The target is a carboxymuconolactone decarboxylase family protein from Actinomycetes.

Target sequence: MGAVPLSKRDRSLATVSALLAMGNIDQLNFHLPFARDNGVTEQELIETITHLAFYTGWPKAMSAMTVAKNAFTTEEN

Starting antibody Fv, numbered sequentially along each chain: VH: QVQLVQSGAEVKKPGASVKVSCKASGYTFTNKFVHWVRQAPGQGLEWMGYIILNNGNTKYNEKFKGKATMTSDTSASTAYMELSSLRSDDTAVYYCARGEKSPTAFEYWGQGTTVTVSS VL: DIVMTQSPSTLSASVGDRVTITCKASQSIDDYLAWYQQKPGKAPKLLISDASTLQSGVPSRFSGSGSGTEFTLTISSLQPDDFATYFCQQGLTEELTFGQGTKLEIK

Computed backbone of the complex, before any changes:
């Protein structure tokens, strides 16, 4: 029997965590909204960035937080 | 009802440029990605790139870097794509497209803008 | 980049037939696969997302299956409205690619 597949939520959370750790801010512009659309809440993504700052360093975490803020603005038109 | 409305057809000579617009109406999208897709006569669909409306960040298919420039006017809910130094092989229908639940599966498409480049 | 290859390029079928169109990815795209229908002079219409999720308003005779590198779109009983061109599209990476298309023609 093969491995149980990761949910789209779990895949996206893993992807965001990896990109954060690598400092790949360009791809985070895409993958933070993608993770939200795959079921990771905006609050969970913010908490993930904060949690990982201890391991990745605060410069990467702060850059990722700026990307998240820009991606998660709820706008009325 | 949600609509993406594109600017009208254009006939241009080689060497000119053209700017196509794509305006969203009727609904506020939660994701801000606007994708551009081209279709040459009798050919398939070809992804050109995206722009993120609320911050202007872009990603281009490498094939179209230098040819296409994507911009936006967030207050008008409008994306633009400019094609420069037009050649006859730029003749195509150009679509804008947006997803609602995902930035990579497109529920909404503009009607297409035909750009014809001929002498 | 990830290459999407559809087969066949052209398919002739009659009303009532069961039709299967195949899409192969050059590397695993898990289930990040969409199917579109396009009629002449019209924009594409999303039929299926996530390899198998039928979009609202799409008739139940359409179904999708597959994961990894091989995917199929099936029309269980072809109707006159189904003669069109069909495209697959991978959405795994931020650089999207479409298959070359399959034209479904009346026999």
């Amino acid at each position: 029997m093969g491995a149980v597949p990761l949910s789209k939520r779990d895949r996206s959370l893993a992807t965001v965590s990896a990109l954060l750790a690598m400092g790949n801010i360009d791809q985070l512009n895409f993958h933070l909204p993608f993770a939200r659309d795959n079921g990771v809440t905006e609050q969970e993504l913010i908490e993930t960035i904060t949690h990982l700052a201890f391991y990745t360093g605060w410069p990467k975490a702060m850059s990722a937080m700026t990307v998240a803020k820009n991606a998660f603005t709820t706008e009325e038109n | 009802q949600v609509q993406l409305v594109q600017s009208g057809a254009e006939v241009k000579k080689p060497g000119a440029s053209v700017k196509v617009s794509c305006k969203a109406s009727g609904y506020t999208f939660t994701n801000k990605f606007v994708h551009w897709v081209r279709q040459a006569p009798g050919q398939g669909l070809e992804w050109m790139g995206y722009i993120i409306l609320n911050n202007g960040n872009t990603k281009y298919n490498e094939k179209f870097k230098g040819k296409a420039t994507m911009t936006s006017d967030t207050s008008a809910s409008t994306a633009y794509m400019e094609l420069s130094s037009l050649r006859s092989d730029d003749t195509a229908v150009y679509y804008c497209a947006r997803g609602e639940k995902s930035p990579t599966a497109f529920e909404y498409w503009g009607q297409g803008t035909t750009v014809t480049v001929s002498s | 980049d990830i290459v999407m290859t559809q087969s066949p390029s052209t398919l002739s079928a009659s009303v009532g037939d069961r039709v299967t169109i195949t899409c192969k990815a050059s590397q695993s795209i898990d289930d990040y696969l969409a199917w579109y229908q396009q009629k002449p002079g019209k924009a594409p219409k999303l039929l299926i997302s996530d390899a198998s999720t039928l979009q609202s308003g799409v008739p139940s005779r359409f179904s999708g299956s597959g994961s990894g590198t091989e995917f199929t779109l099936t029309i269980s009983s072809l109707q006159p409205d189904d003669f069109a061109t069909y495209f697959c599209q991978q959405g795994l990476t931020e650089e999207l690619t479409f298959g070359q298309g399959t034209k479904l023609e009346i026999k």

All structures and binding effects described here are computed predictions, and none has been measured.

In round 1, with light-chain D31→P + Y32→S, predicted binding comes out weaker than for the starting design, which remains the parent sequence. In CDR-L1, D31 forms salt bridges with target K8 and R11, while Y32 rests against target K8. The variant cannot be placed reliably on the target, so its contacts are unknown. Lost charge, lost aromatic surface or a loop constrained by proline could each be responsible.

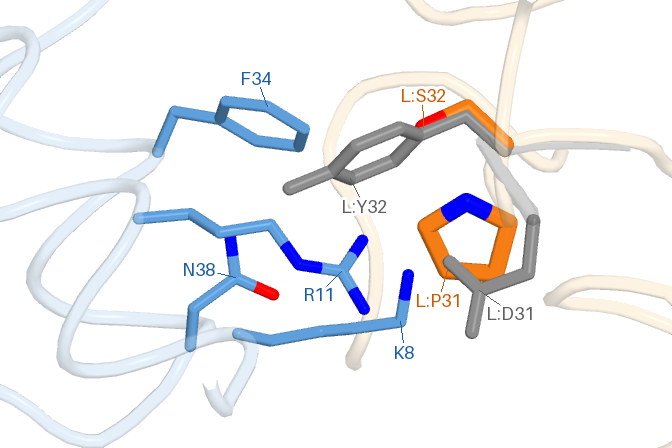
Light-chain D31→P + Y32→S overlaid on the earlier pose, with old side chains in gray, new ones in orange and target K8, R11, F34 and N38 in blue. Here and below, any dashes link polar atoms that lie close in one sampled model; a bond that most other predictions lack is treated as absent in the text.

Carrying light-chain Y32→F + L92→F in round 2, the binder is predicted to bind less well than the parent sequence, and neither mutation is kept. The first removes a hydroxyl from the ring beside target K8; the second enlarges a CDR-L3 residue that grazes target F34. Again no dependable binding geometry emerges, leaving both the missing hydroxyl and the added bulk as possible causes.

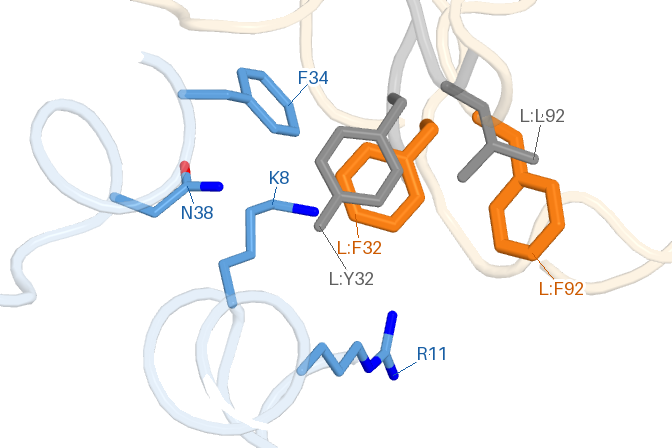
Light-chain Y32→F + L92→F with target K8, R11, F34 and N38.

The predicted outcome of heavy-chain L53→R in round 3 is a gain in binding. This CDR-H2 leucine has no consistent partner, whereas arginine forms a salt bridge with target E75, which plausibly helps. Other contacts shift too: heavy-chain K32 gains hydrogen bonds to the backbone of target A71 and T73, heavy-chain N55 replaces N57 in bonding to target N29, and light-chain D31 loses its bridge to target R11. R53 enters the parent sequence.

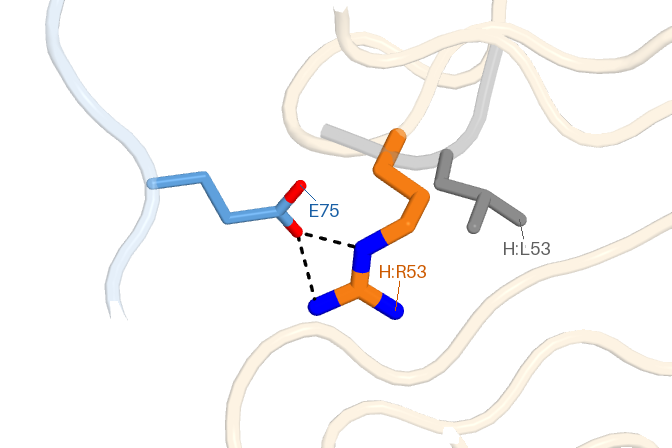
Heavy-chain L53→R with target E75.

With heavy-chain F33→W + S102→K in round 4, modelled binding comes out far weaker, and the parent sequence stands. F33 in CDR-H1 lies against target F30 and P33, and S102 in CDR-H3 only brushes target D37. The variant has no trustworthy placement. Tryptophan may be too large for this hydrophobic patch, or lysine may fit poorly despite the nearby acid; the pair does not distinguish these explanations.

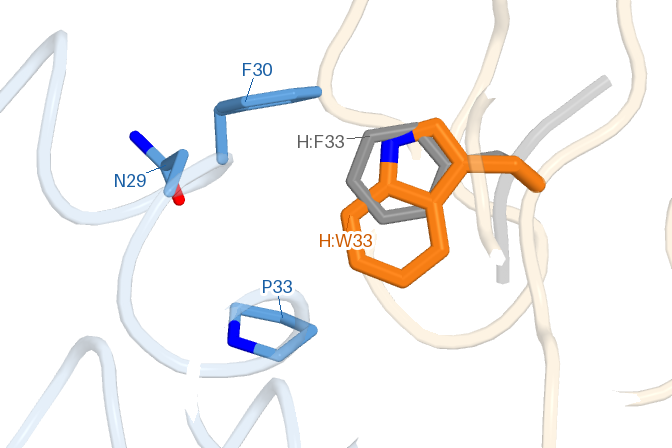
Heavy-chain F33→W with target N29, F30 and P33.

Carrying heavy-chain F29→L in round 5, the binder is essentially unchanged in predicted binding. The CDR-H1 phenylalanine makes only glancing contact with target E75 and N77, and leucine just reaches E75. Neither side chain appears to contribute much to the interface, and the parent sequence keeps F29.

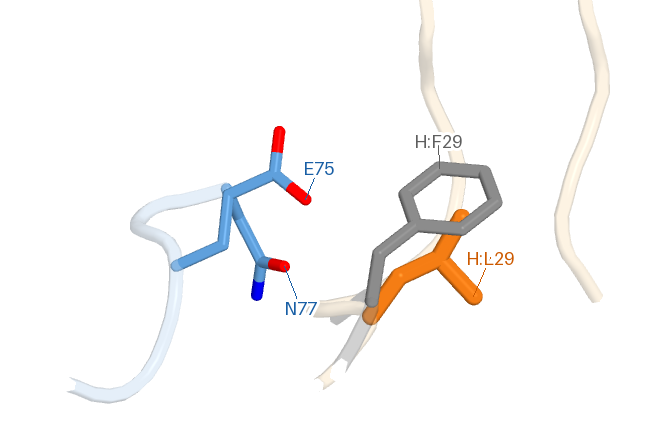
Heavy-chain F29→L with target E75 and N77.

In round 6, the computed outcome of heavy-chain N57→F is a gain in binding. Asparagine at this CDR-H2 position sits against target N29, while phenylalanine covers both D26 and N29. The likely benefit is broader packing on the target helix, since even polar residues offer carbon surface to a flat ring. F57 is carried forward.

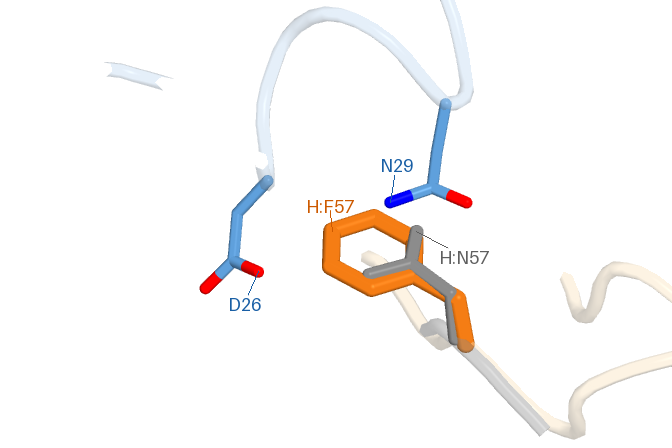
Heavy-chain N57→F with target D26 and N29.

With heavy-chain K32→P in round 7, predicted binding comes out about equal to that of the parent sequence. The CDR-H1 lysine hydrogen-bonds to the backbone of target A71 and T73 and leans on E75; proline merely skims A71. However, heavy-chain Y27 and F29 gain backbone hydrogen bonds with target N77 and E75, respectively, which may offset the loss. K32 stays in the parent sequence.

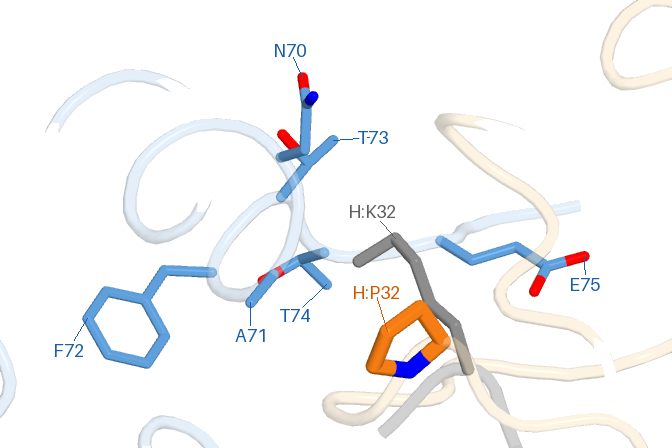
Heavy-chain K32→P with the target stretch from N70 to E75.

Carrying light-chain E94→M in round 8, the binder is impaired in modelled binding, so E94 is retained. This CDR-L3 glutamate lies against target F30, and methionine keeps that contact while adding target Q27. Meanwhile, heavy-chain P103 loses its packing against target F30. The added contact may therefore come at the expense of a more useful one nearby.

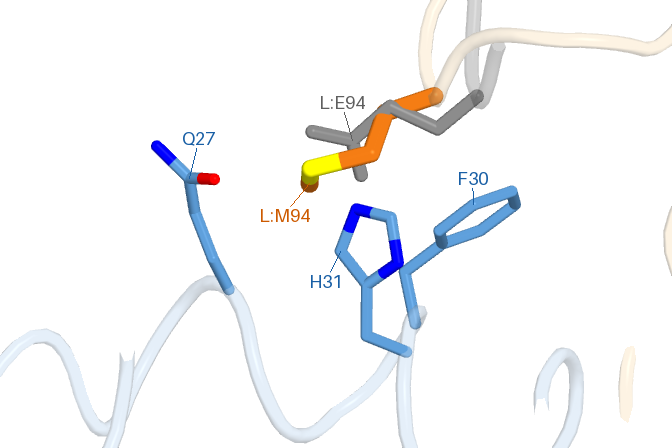
Light-chain E94→M with target Q27, F30 and H31.

The predicted outcome of heavy-chain K32→W + light-chain G91→A in round 9 is a gain in binding, and both mutations join the parent sequence. Like lysine, tryptophan contacts target E75 and bonds to the T73 backbone, but it exchanges the A71 hydrogen bond for one to the T73 side chain. Heavy-chain Y27 also settles against target E75 and E76 and pairs with the N77 backbone. In CDR-L3, alanine grazes target F34 just as glycine does. The contacts point toward the tryptophan, although this round cannot assign the credit.

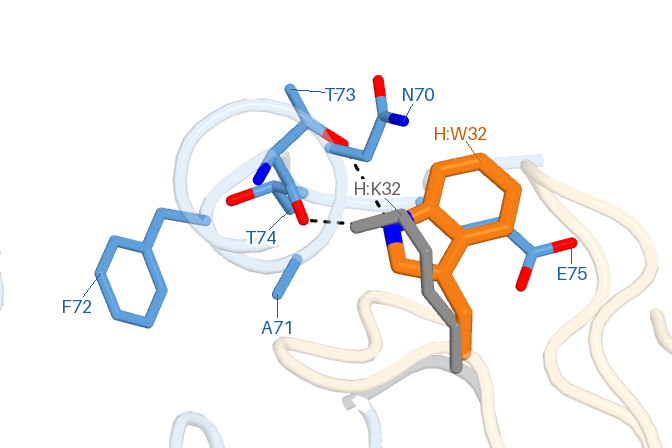
Heavy-chain K32→W with the target stretch from N70 to E75.

With light-chain L92→H in round 10, computed binding comes out level with the parent sequence, which keeps L92. Both side chains sit at the fringe of target F34. Heavy-chain Y50 gains contact with target F30 as heavy-chain P103 loses it, and light-chain Y32 lets go of target N38. These shifts seem either to balance or to matter little.

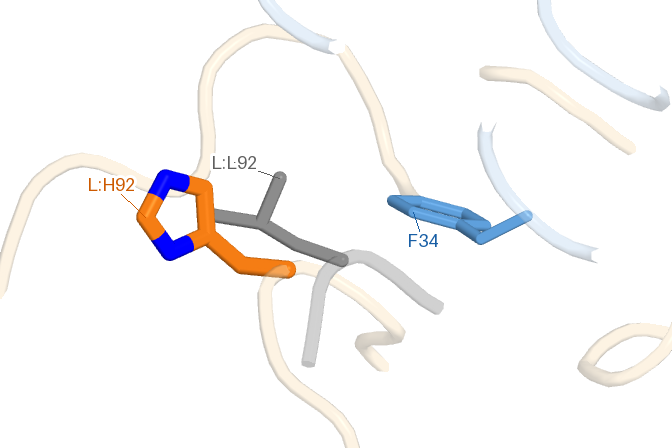
Light-chain L92→H with target F34.

Carrying heavy-chain R98→Y + S102→G in round 11, the binder is predicted to bind more weakly, and both CDR-H3 mutations are dropped. R98 forms a salt bridge with target E75, whereas tyrosine finds no lasting contact. Heavy-chain Y27 also loses its packing against target E75 and E76 and its backbone bond with N77. Position 102 stays marginal to target D37. Losing the charge pair is a plausible cause, but extra loop flexibility from glycine cannot be excluded.

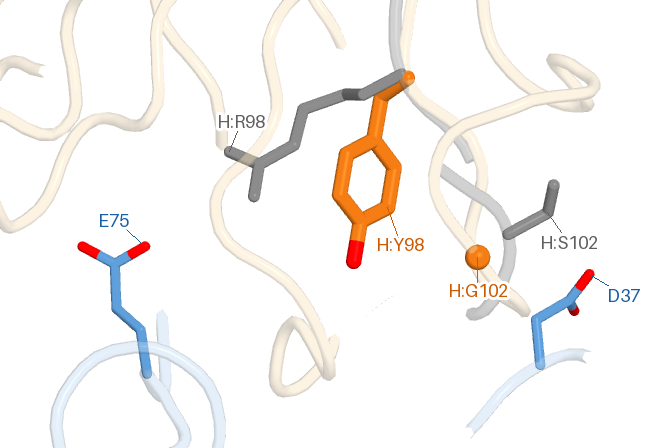
Heavy-chain R98→Y + S102→G with target D37 and E75.

In round 12, the modelled outcome of heavy-chain R53→L is no real change in binding. The reversion reduces a salt bridge with target E75 to a faint contact, while heavy-chain S77 in the framework gains a hydrogen bond to that glutamate and heavy-chain W32 gains packing against target T73. The advantage of arginine in round 3 thus seems to depend on context, perhaps fading once other residues hold this region. The parent sequence retains R53.

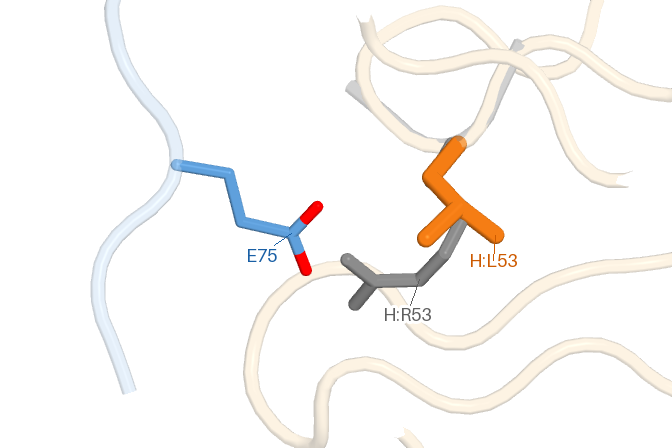
Heavy-chain R53→L with target E75.

With heavy-chain F57→N in round 13, predicted binding comes out weaker than for the parent sequence. Asparagine still meets target N29, but offers target D26 a hydrogen bond in place of ring packing. This agrees with round 6 and suggests that covering this surface is worth more than a polar bond that must compete with water. F57 stays.

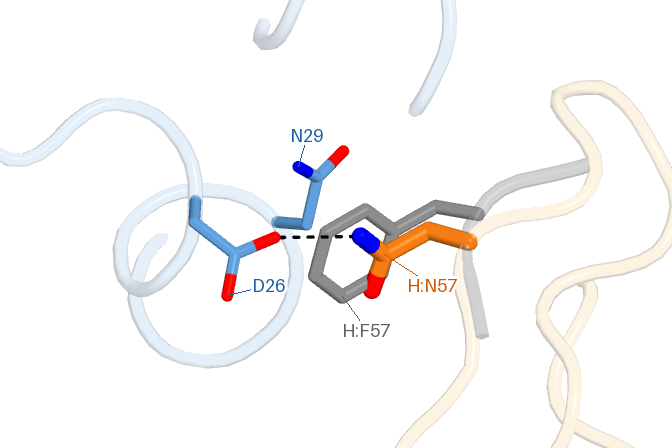
Heavy-chain F57→N with target D26 and N29.

Carrying heavy-chain W32→P in round 14, the binder is impaired in computed binding, so W32 is kept. Proline, which cannot donate a hydrogen bond, loses the bonds to target T73 and the contact with E75, and only brushes A71. Heavy-chain Y27 also loses its packing along target E75 to N77. Since proline matches lysine in round 7 but falls short of tryptophan here, tryptophan probably contributes to the gain in round 9.

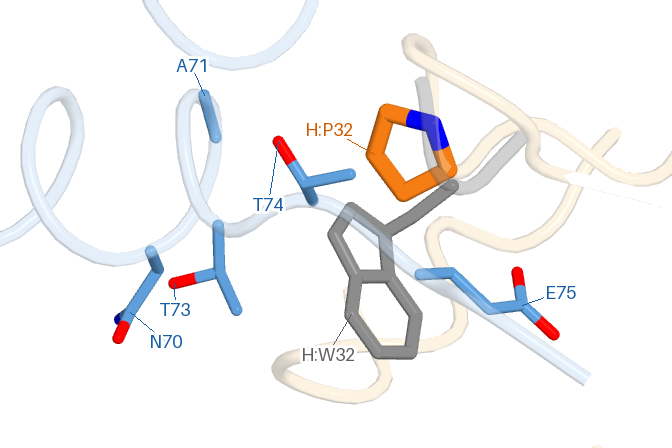
Heavy-chain W32→P with target N70, A71, T73, T74 and E75.

The predicted outcome of heavy-chain P103→F + T104→G in round 15 is no real change in binding, and the parent sequence stands. In CDR-H3, P103 contacts target F30, P33, F34 and D37, and T104 contacts target F30 and F34. Phenylalanine keeps the F30 contact and bonds through its backbone to D37, while glycine has no stable partner. Heavy-chain F33 also loses target F30, and light-chain D50 its bridge to target K8. The contacts do not explain why these losses cost so little.

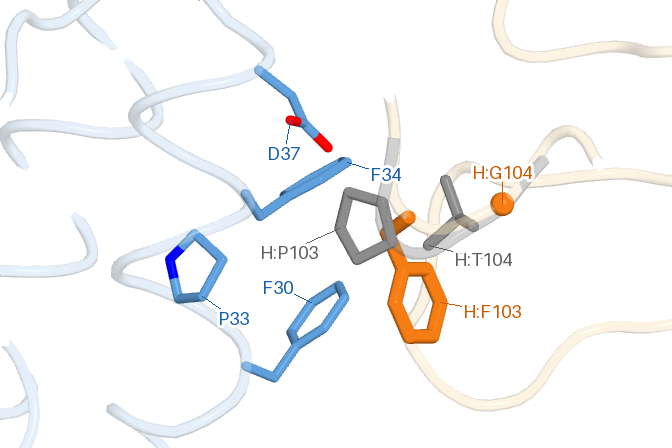
Heavy-chain P103→F + T104→G with target F30, P33, F34 and D37.

With heavy-chain Y27→G + light-chain D30→T in round 16, modelled binding comes out about equal to that of the parent sequence, and neither mutation is adopted. Glycine in CDR-H1 gives up tyrosine's hydrogen bond to target E75 and its packing along E75 to N77, but preserves the backbone pairing with N77. Threonine in CDR-L1 loses the salt bridge to target R11. The backbone pairing may be what matters at heavy-chain position 27, and that salt bridge may add little.

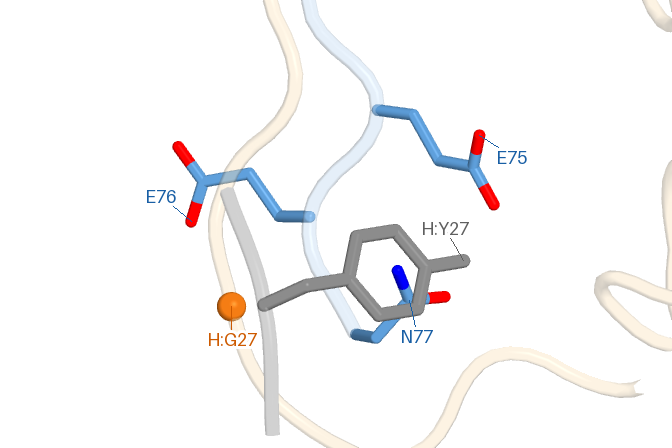
Heavy-chain Y27→G with target E75, E76 and N77.

The best design overall is the parent sequence established in round 9, carrying heavy-chain K32→W + L53→R + N57→F and light-chain G91→A. It is predicted to bind far better than the starting design, and its interface is modelled with confidence.

Final sequence: VH: QVQLVQSGAEVKKPGASVKVSCKASGYTFTNWFVHWVRQAPGQGLEWMGYIIRNNGFTKYNEKFKGKATMTSDTSASTAYMELSSLRSDDTAVYYCARGEKSPTAFEYWGQGTTVTVSS VL: DIVMTQSPSTLSASVGDRVTITCKASQSIDDYLAWYQQKPGKAPKLLISDASTLQSGVPSRFSGSGSGTEFTLTISSLQPDDFATYFCQQALTEELTFGQGTKLEIK

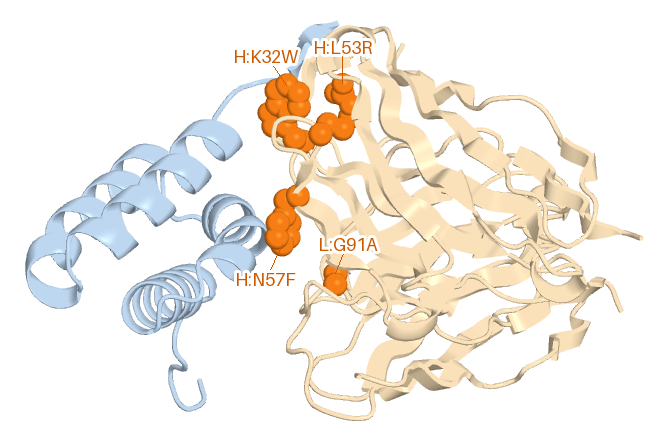
The whole final complex, with the target in pale blue, the binder in pale orange and side chains that differ from the start as orange spheres.

The predictions favor a binder that covers the target's helical surface from D26 to D37 while holding its C-terminal stretch from N70 to N77. The clearest preferences are a phenylalanine ring at heavy-chain 57, against target D26 and N29, and tryptophan at heavy-chain 32, where one side chain can both hydrogen-bond to target T73 and lie against E75. Positive charge near target E75 also appears useful: heavy-chain R98 is worth preserving, though it is changed only in a pair, while heavy-chain R53 helps in one context and is dispensable in another. Light-chain A91 has no demonstrated benefit of its own.

The predictions also favor keeping heavy-chain F33 and light-chain E94 around target F30, and the acidic D31 and aromatic Y32 of the light chain near target K8, although only E94 is tested alone. Heavy-chain 27, 29, 103 and 104 and light-chain 30 and 92 each tolerate at least one substitution, however extensive some of their contacts look. The changes to avoid are asparagine at heavy-chain 57, proline in place of heavy-chain W32, methionine at light-chain 94, the paired mutations that remove light-chain Y32 or heavy-chain R98, and above all heavy-chain F33→W + S102→K.